A site that mixes greasy side chains, charges and exposed backbone poses a chemical problem: a binder must cover the nonpolar parts while compensating the polar ones for the water they lose. Here the target is an exonuclease domain-containing protein from Euteleostomi, and the binder is a nanobody.

Target: MAGSREVVAMDCEMVGLGPLRESGLARCSLVNVYGAVLYDKFIRPEGEITDYRTRVSGVTPQHMVGATPFAVARLEVPFPSSPTAAEL

Starting binder: QVQLQESGGGLVQAGGSLRLSCAASGRSISGYTLGWFRQAPGKEREFVAAVFLFGGGTYNADSVKGRFTISRDNAKNTVSLQMNSLKPEDTAVYYCAADRIGGIISNEYKYWGQGTQVTVSS

Co-folded model of the target and the binder:
């Protein structure tokens, strides 16, 4: 049951990046058809975080300490190609 | 529970090559992300390379990019690290590691081998 690798749901939290506070991926979780968590990590987006959006995202500066770099997260999770970090 | 055993370490001159192997037993590696880490005397353990469970992509630390290649062989239940153009700075104990959700951070890995020594002389 919990051994299936097929992803059926993805949930992400976003923070604001750069001077325009564009959305960037800061946390991602994936579950399979049985509801087992296959992935749940904080992700350090590329660029400067200018707005953690903590009240809605739950992401804090402490979560970014040791977080998985976005370039790595893209390899850990087989997403469709995305032009920006915000779209993972 | 998966048990991991590294082999292939040894002494090599700078510019040389080695191939490390990590044999797994207890479970198939097809369900795992596999990584290589290394630790030099007096340094923290550092990430070297990984092959990921989803998608099968690989990632190398910048310090070894272009020189080291990680590969998995699910049929033989092994993961390997081909190490080319070795430098004295590559001298370390090399560990293989496995986890379903492993990445480039050592505490993400539950299963570890006991390590194999690689020594690169100038």
């Amino acid at each position: 049951m919990a051994g299936s690798r097929e992803v059926v749901a993805m949930d992400c939290e976003m923070v604001g990046l750069g001077p325009l506070r564009e959305s960037g991926l800061a946390r991602c979780s994936l579950v399979n058809v049985y509801g087992a968590v296959l992935y749940d990590k904080f992700i350090r987006p590329e660029g400067e975080i200018t707005d953690y959006r903590t009240r809605v995202s739950g992401v804090t500066p402490q979560h970014m300490v040791g977080a998985t770099p976005f370039a790595v997260a893209r390899l850990e999770v087989p997403f469709p190609s995305s032009p920006t970090a915000a779209e993972l | 529970q998966v048990q991991l055993q590294e082999s292939g370490g040894g002494l090599v001159q700078a510019g040389g090559s080695l191939r490390l192997s990590c044999a797994a037993s207890g479970r198939s590696i097809s369900g795992y992300t596999l990584g290589w880490f290394r630790q030099a005397p007096g340094k923290e353990r550092e990430f070297v390379a990984a092959v990921f469970l989803f998608g099968g992509g690989t990632y190398n630390a910048d310090s070894v990019k272009g020189r080291f290649t990680i590969s998995r062989d699910n049929a033989k239940n092994t993961v390997s690290l081909q190490m080319n153009s070795l430098k004295p700075e590559d001298t370390a104990v090399y560990y293989c590691a496995a986890d379903r959700i492993g990445g480039i951070i050592s505490n993400e890995y539950k299963y570890w081998g006991q390590g194999t020594q690689v020594t690169v002389s100038s």

All structures and effects on binding are computed, not measured. Numbering is sequential along each chain, with no antibody scheme. Substituted residues are the binder's, and their contact partners are the target's. Each variant is compared with the template, the best design so far.

## Variant 1

Does changing phenylalanine 54 to tryptophan, in CDR2, damage the interface? The starting binder has no reliably modelled contacts.

Result: Yes, binding likely suffers. The pose stays uncertain, so contacts cannot explain why.

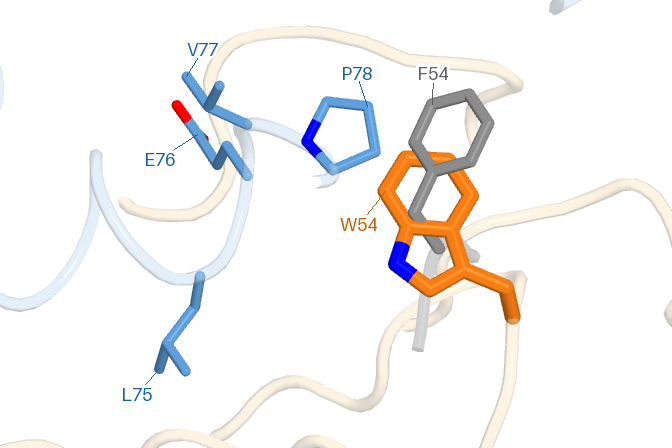
Phenylalanine 54 (gray, overlaid on the new pose) to tryptophan (orange), near target Leu75 to Pro78 (blue). Dashes in these pictures mark polar contacts in a single prediction; the text follows the consensus of the predictions, so the two can differ.

## Variant 2

Suppose threonine 58 changes to leucine in CDR2, and isoleucine 101 to tryptophan in CDR3. Neither has known partners. What happens to binding?

Result: It probably weakens. The added hydrophobic bulk yields no dependable pose to interpret.

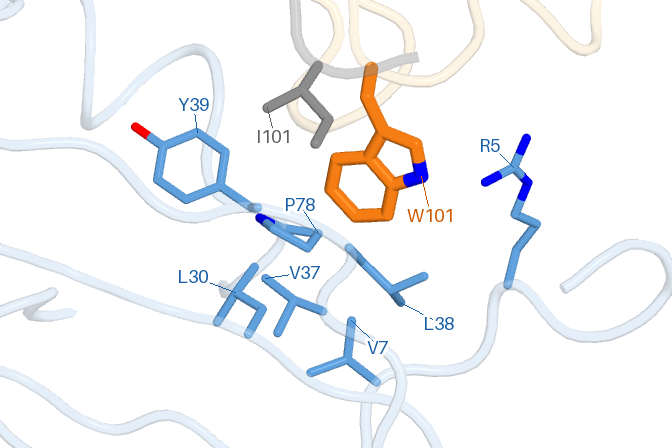
Isoleucine 101 to tryptophan, near target Leu30, Leu38 and Tyr39.

## Variant 3

Does changing tyrosine 59 to serine, at another CDR2 position without assigned contacts, weaken or strengthen binding?

Result: Weaker, most likely. The binder's placement, and hence the cause, remains unclear.

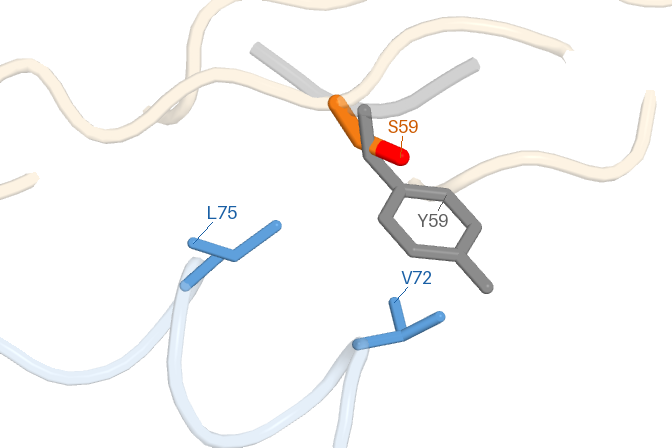
Tyrosine 59 to serine, near target Val72 and Leu75.

## Variant 4

If leucine 53 changes to arginine and isoleucine 105 to tyrosine, both without defined partners, does binding remain the same?

Result: No, predicted binding increases greatly, and this becomes the template. A credible pose appears: Arg53 forms a salt bridge with Glu6, while Tyr105 rests on Gly66 and hydrogen-bonds to the Ala67 backbone. Either or both may anchor the binder.

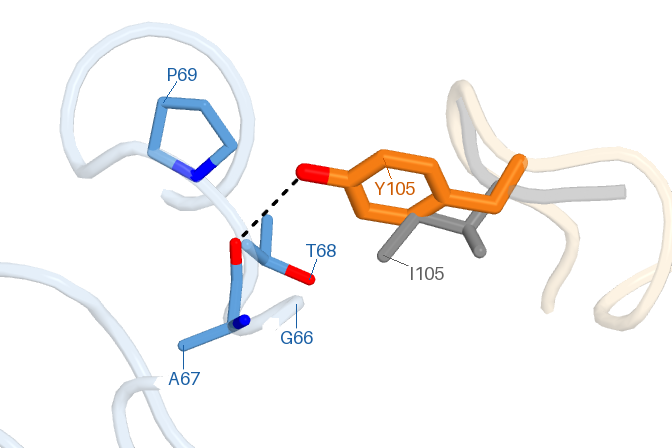
Isoleucine 105 to tyrosine, near target Gly66 to Pro69.

## Variant 5

Phe54 touches Pro78, and Ile101 touches Leu38 and Tyr39. Does changing phenylalanine 54 to tryptophan and isoleucine 101 to proline harm the interface?

Result: No, binding likely benefits, and both substitutions are kept. Trp54 spans Leu30, Leu38, Tyr39 and Pro78, while Pro101 retains Tyr39. Tryptophan fares worse in variant 1, so any benefit from its broad ring may depend on the established pose or the proline.

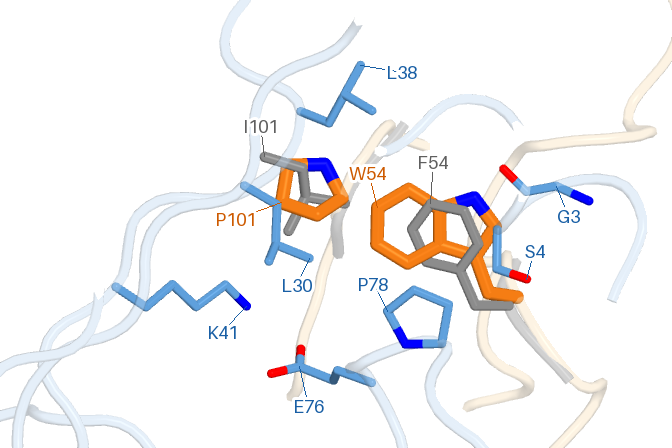
Phenylalanine 54 to tryptophan and isoleucine 101 to proline, near target Leu30, Leu38 and Pro78.

## Variant 6

Phe52 lies against Val72, Leu75 and Glu76, and Pro101 against Tyr39. Suppose phenylalanine 52 changes to tyrosine and proline 101 to isoleucine. How does binding respond?

Result: It probably weakens sharply. Ile101 reaches Leu38, Tyr39 and Lys41, but Tyr52 loses Val72, and binder Ile104 loses Pro69. Either substitution could be disturbing the fit.

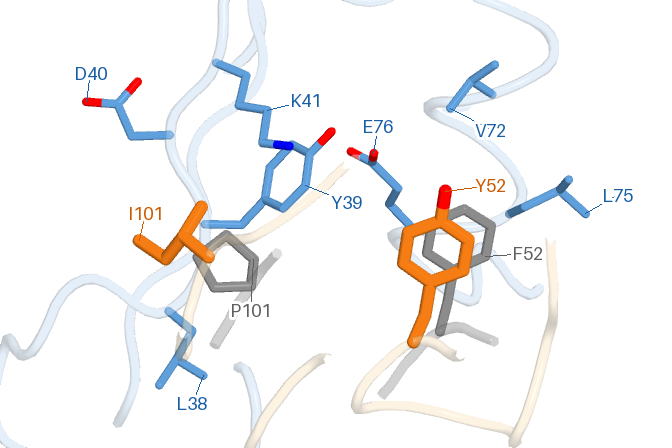
Phenylalanine 52 to tyrosine and proline 101 to isoleucine, near target Tyr39, Lys41 and Leu75.

## Variant 7

Trp54 covers the Leu30 patch, and Gly103 grazes Lys41 and Glu76. Is binding weaker or stronger after changing tryptophan 54 to phenylalanine and glycine 103 to leucine?

Result: Much weaker, most likely, with no settled pose. Other variants restoring Phe54 keep a pose, so leucine may crowd or distort CDR3.

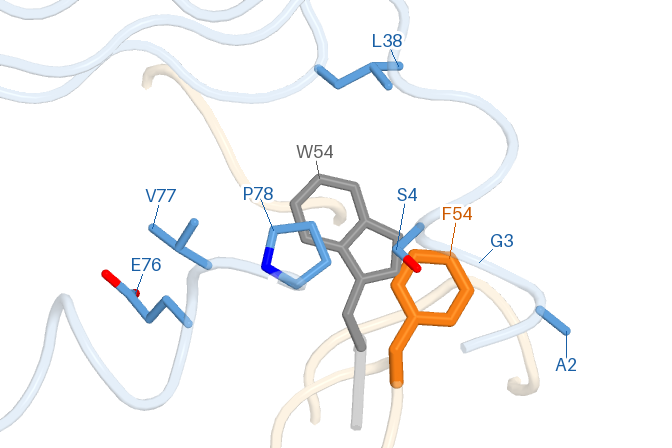
Tryptophan 54 to phenylalanine, overlaid on the template's pose near target Leu38 and Pro78.

## Variant 8

If the only substitution is phenylalanine 52 to tryptophan, against Val72, Leu75 and Glu76, does binding stay the same?

Result: No, predicted binding falls steeply. Trp52 keeps those partners and hydrogen-bonds to Glu76, but the pose shifts and binder Trp54 loses Leu30, Leu38 and Tyr39. The larger ring seems to fit at its neighbour's expense.

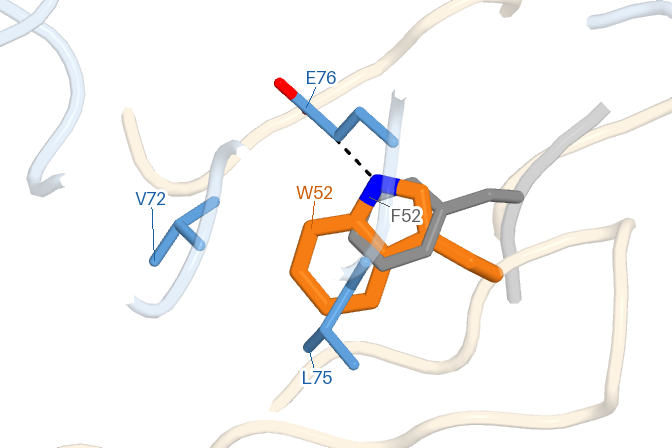
Phenylalanine 52 to tryptophan, near target Val72, Leu75 and Glu76.

## Variant 9

Tyr59 now leans on Val72 and Leu75. Does changing tyrosine 59 to phenylalanine damage the interface?

Result: Yes, binding likely suffers badly, and the pose becomes uncertain. The hydroxyl apparently matters, though these packing contacts do not show why.

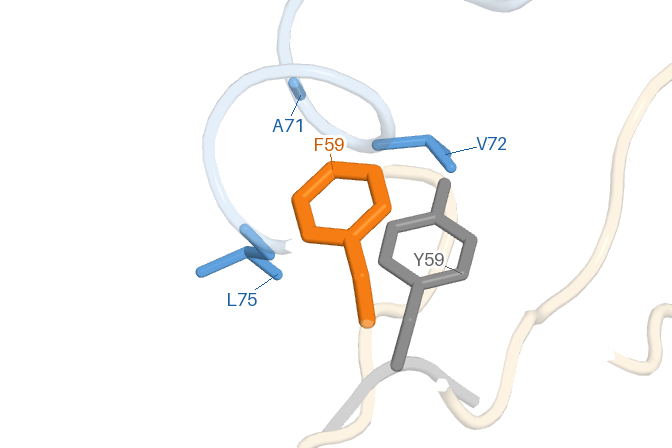
Tyrosine 59 to phenylalanine, near target Ala71, Val72 and Leu75.

## Variant 10

Gly55 has no consistent partner, while the Gly102 backbone hydrogen-bonds to Lys41. Suppose glycine 55 changes to methionine and glycine 102 to alanine. What follows?

Result: Binding probably weakens greatly. Met55 reaches Pro78, but Ala102 only brushes Lys41 and Glu76. Its methyl group may disfavor the hydrogen-bonding geometry, although methionine could also contribute.

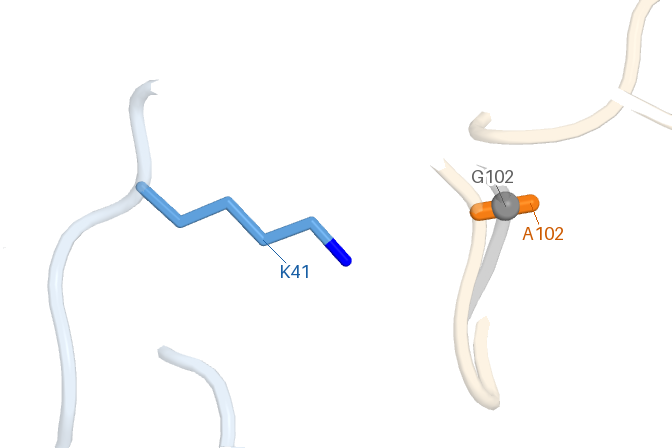
Glycine 102 to alanine, near target Lys41.

## Variant 11

Trp54 and Pro101 share the patch around Tyr39. Does changing tryptophan 54 to phenylalanine and proline 101 to glycine make binding weaker or stronger?

Result: Weaker, most likely. Phe54 gains partners including Val7, but Gly101 merely skims Glu76, and neither holds Tyr39. That loss, or a floppier loop, may be responsible.

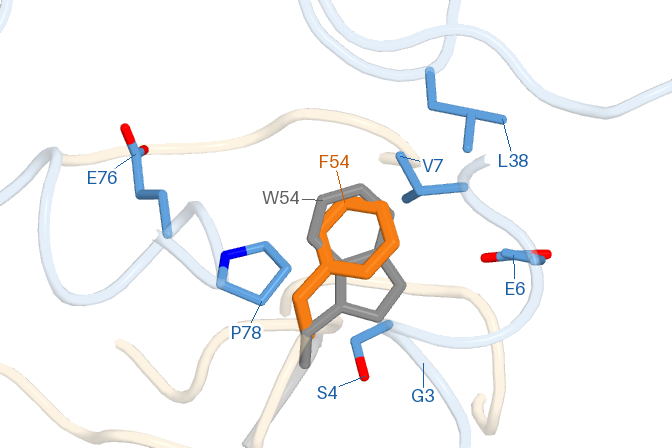
Tryptophan 54 to phenylalanine, near target Val7, Leu38 and Pro78.

## Variant 12

If tryptophan 54 changes to valine at the Leu30 patch, and tyrosine 59 to methionine against Val72 and Leu75, is binding unchanged?

Result: No, it is predicted to drop greatly, leaving no reliable pose. These aliphatic side chains probably cannot replace the broad aromatic surfaces.

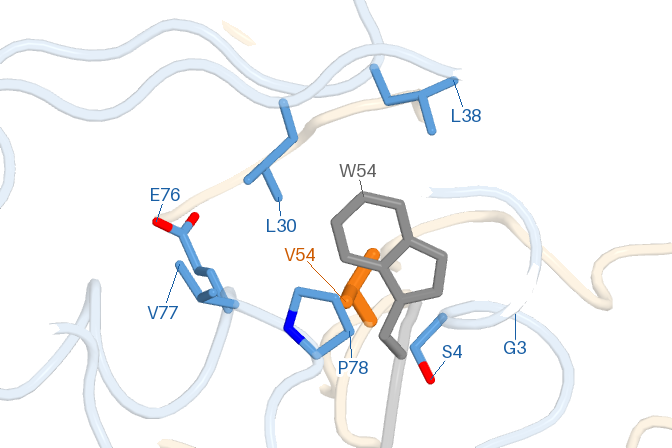
Tryptophan 54 to valine, overlaid on the template's pose near target Leu30, Leu38 and Pro78.

## Variant 13

Does changing phenylalanine 52 to lysine, beside Val72, Leu75 and Glu76, hurt the interface?

Result: Yes, binding likely suffers severely, and no clear pose remains. Nearby Glu76 apparently cannot compensate for placing a charge against nonpolar side chains.

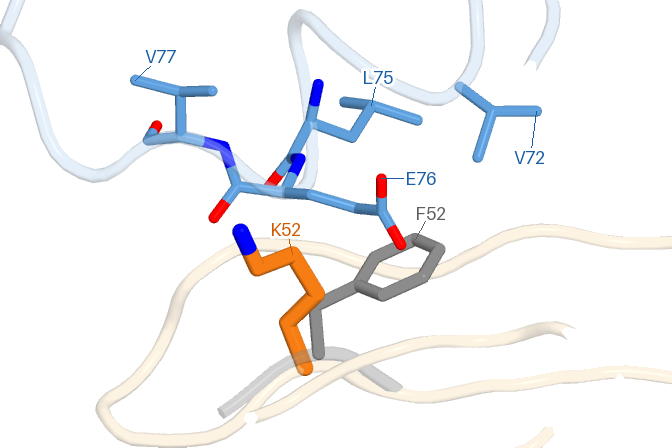
Phenylalanine 52 to lysine, overlaid on the template's pose near target Val72, Leu75 and Glu76.

## Variant 14

Trp54 covers the Leu30 patch, and Tyr105 holds Gly66 and Ala67. Suppose tryptophan 54 changes to phenylalanine and tyrosine 105 to glutamate. What happens?

Result: Binding probably weakens. Phe54 touches Val7, Leu30 and Pro78 but misses Leu38 and Tyr39, while Glu105 finds no lasting partner. Both losses may count.

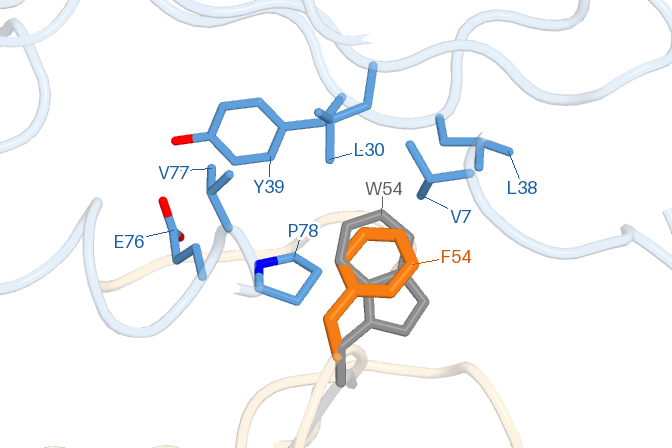
Tryptophan 54 to phenylalanine, near target Val7, Leu30 and Pro78.

## Variant 15

Gly55 makes no persistent contact. Does changing glycine 55 to asparagine make binding weaker or stronger?

Result: Stronger, most likely, and this becomes the template. Asn55 hydrogen-bonds to the backbone of Leu75 and Val77, and binder Trp54 gains a hydrogen bond to Glu6. The short amide plausibly satisfies backbone groups exposed where the target's helix ends.

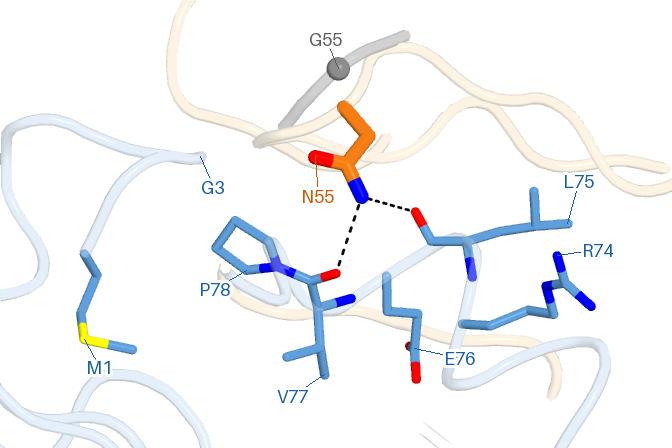
Glycine 55 to asparagine, near target Leu75 and Val77.

## Variant 16

Trp54 engages Glu6 and the Leu30 patch, and Tyr105 engages Gly66 and Ala67. If tryptophan 54 changes to phenylalanine and tyrosine 105 to leucine, does binding stay the same?

Result: No, predicted binding decreases sharply. Phe54 keeps much of the packing but cannot hydrogen-bond to Glu6, Leu105 scarcely reaches Gly66, and binder Asn55 loses its Val77 bond. Hydrophobicity alone seems insufficient.

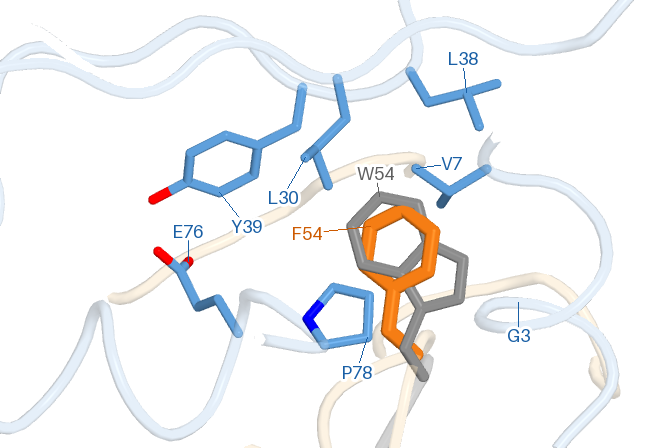
Tryptophan 54 to phenylalanine, near target Val7, Leu30 and Leu38.

## Variant 17

Phe52 sits on the Val72 helix, and Pro101 on Tyr39. Does changing phenylalanine 52 to tyrosine and proline 101 to tryptophan damage the interface?

Result: Yes, binding likely suffers heavily, and the pose is unresolved. Added bulk at either position may prevent a close fit.

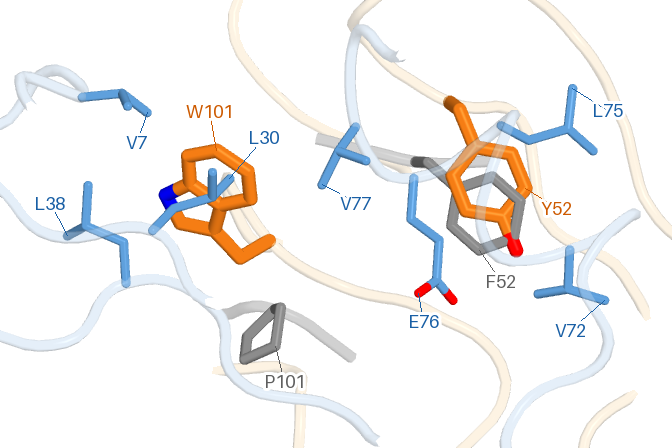
Phenylalanine 52 to tyrosine and proline 101 to tryptophan, near target Leu38, Val72 and Leu75.

## Variant 18

Arg53 pairs with Glu6, and Tyr105 with Gly66 and Ala67. Suppose arginine 53 changes to serine and tyrosine 105 to serine. What happens to binding?

Result: It probably weakens drastically, with no trustworthy pose. Serine offers neither charge nor ring, which suggests, as variant 4 does, that at least one is an anchor.

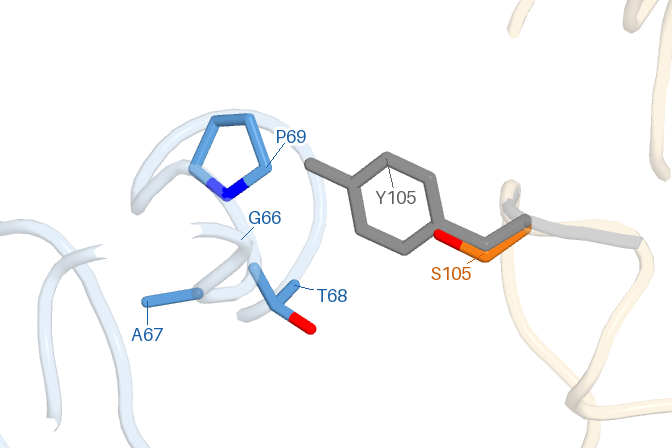
Tyrosine 105 to serine, overlaid on the template's pose near target Gly66 and Ala67.

## What the target wants

The best design is variant 15, predicted to bind far better than the start. It carries Arg53, Trp54, Asn55, Pro101 and Tyr105.

Final binder: QVQLQESGGGLVQAGGSLRLSCAASGRSISGYTLGWFRQAPGKEREFVAAVFRWNGGTYNADSVKGRFTISRDNAKNTVSLQMNSLKPEDTAVYYCAADRPGGIYSNEYKYWGQGTQVTVSS

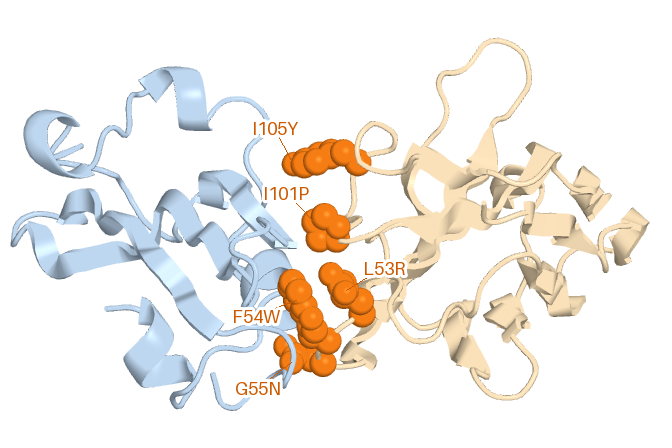
The final complex, with the target pale blue, the binder pale orange and substituted side chains as orange spheres.

In CDR2, the predictions favor closely fitted aromatics: Phe52 and Tyr59 on the target helix at Val72 and Leu75, and Trp54 across target Val7, Leu30, Leu38, Tyr39 and Pro78. Beside them, they favor a positive Arg53 for target Glu6 and an amide at 55 for exposed backbone.

In CDR3, they favor compact Pro101 on target Tyr39, glycines at 102 and 103, and a hydrogen-bonding ring at 105. Binder Ile104 covers target Pro69 and Val72, while the binder's Gly102 backbone and Glu108 carboxylate hold target Lys41.

The predictions argue most directly against extra bulk or positive charge at 52 and against removing the Tyr59 hydroxyl. Paired substitutions also caution against shrinking Trp54 or Tyr105, replacing Pro101, or enlarging the CDR3 glycines.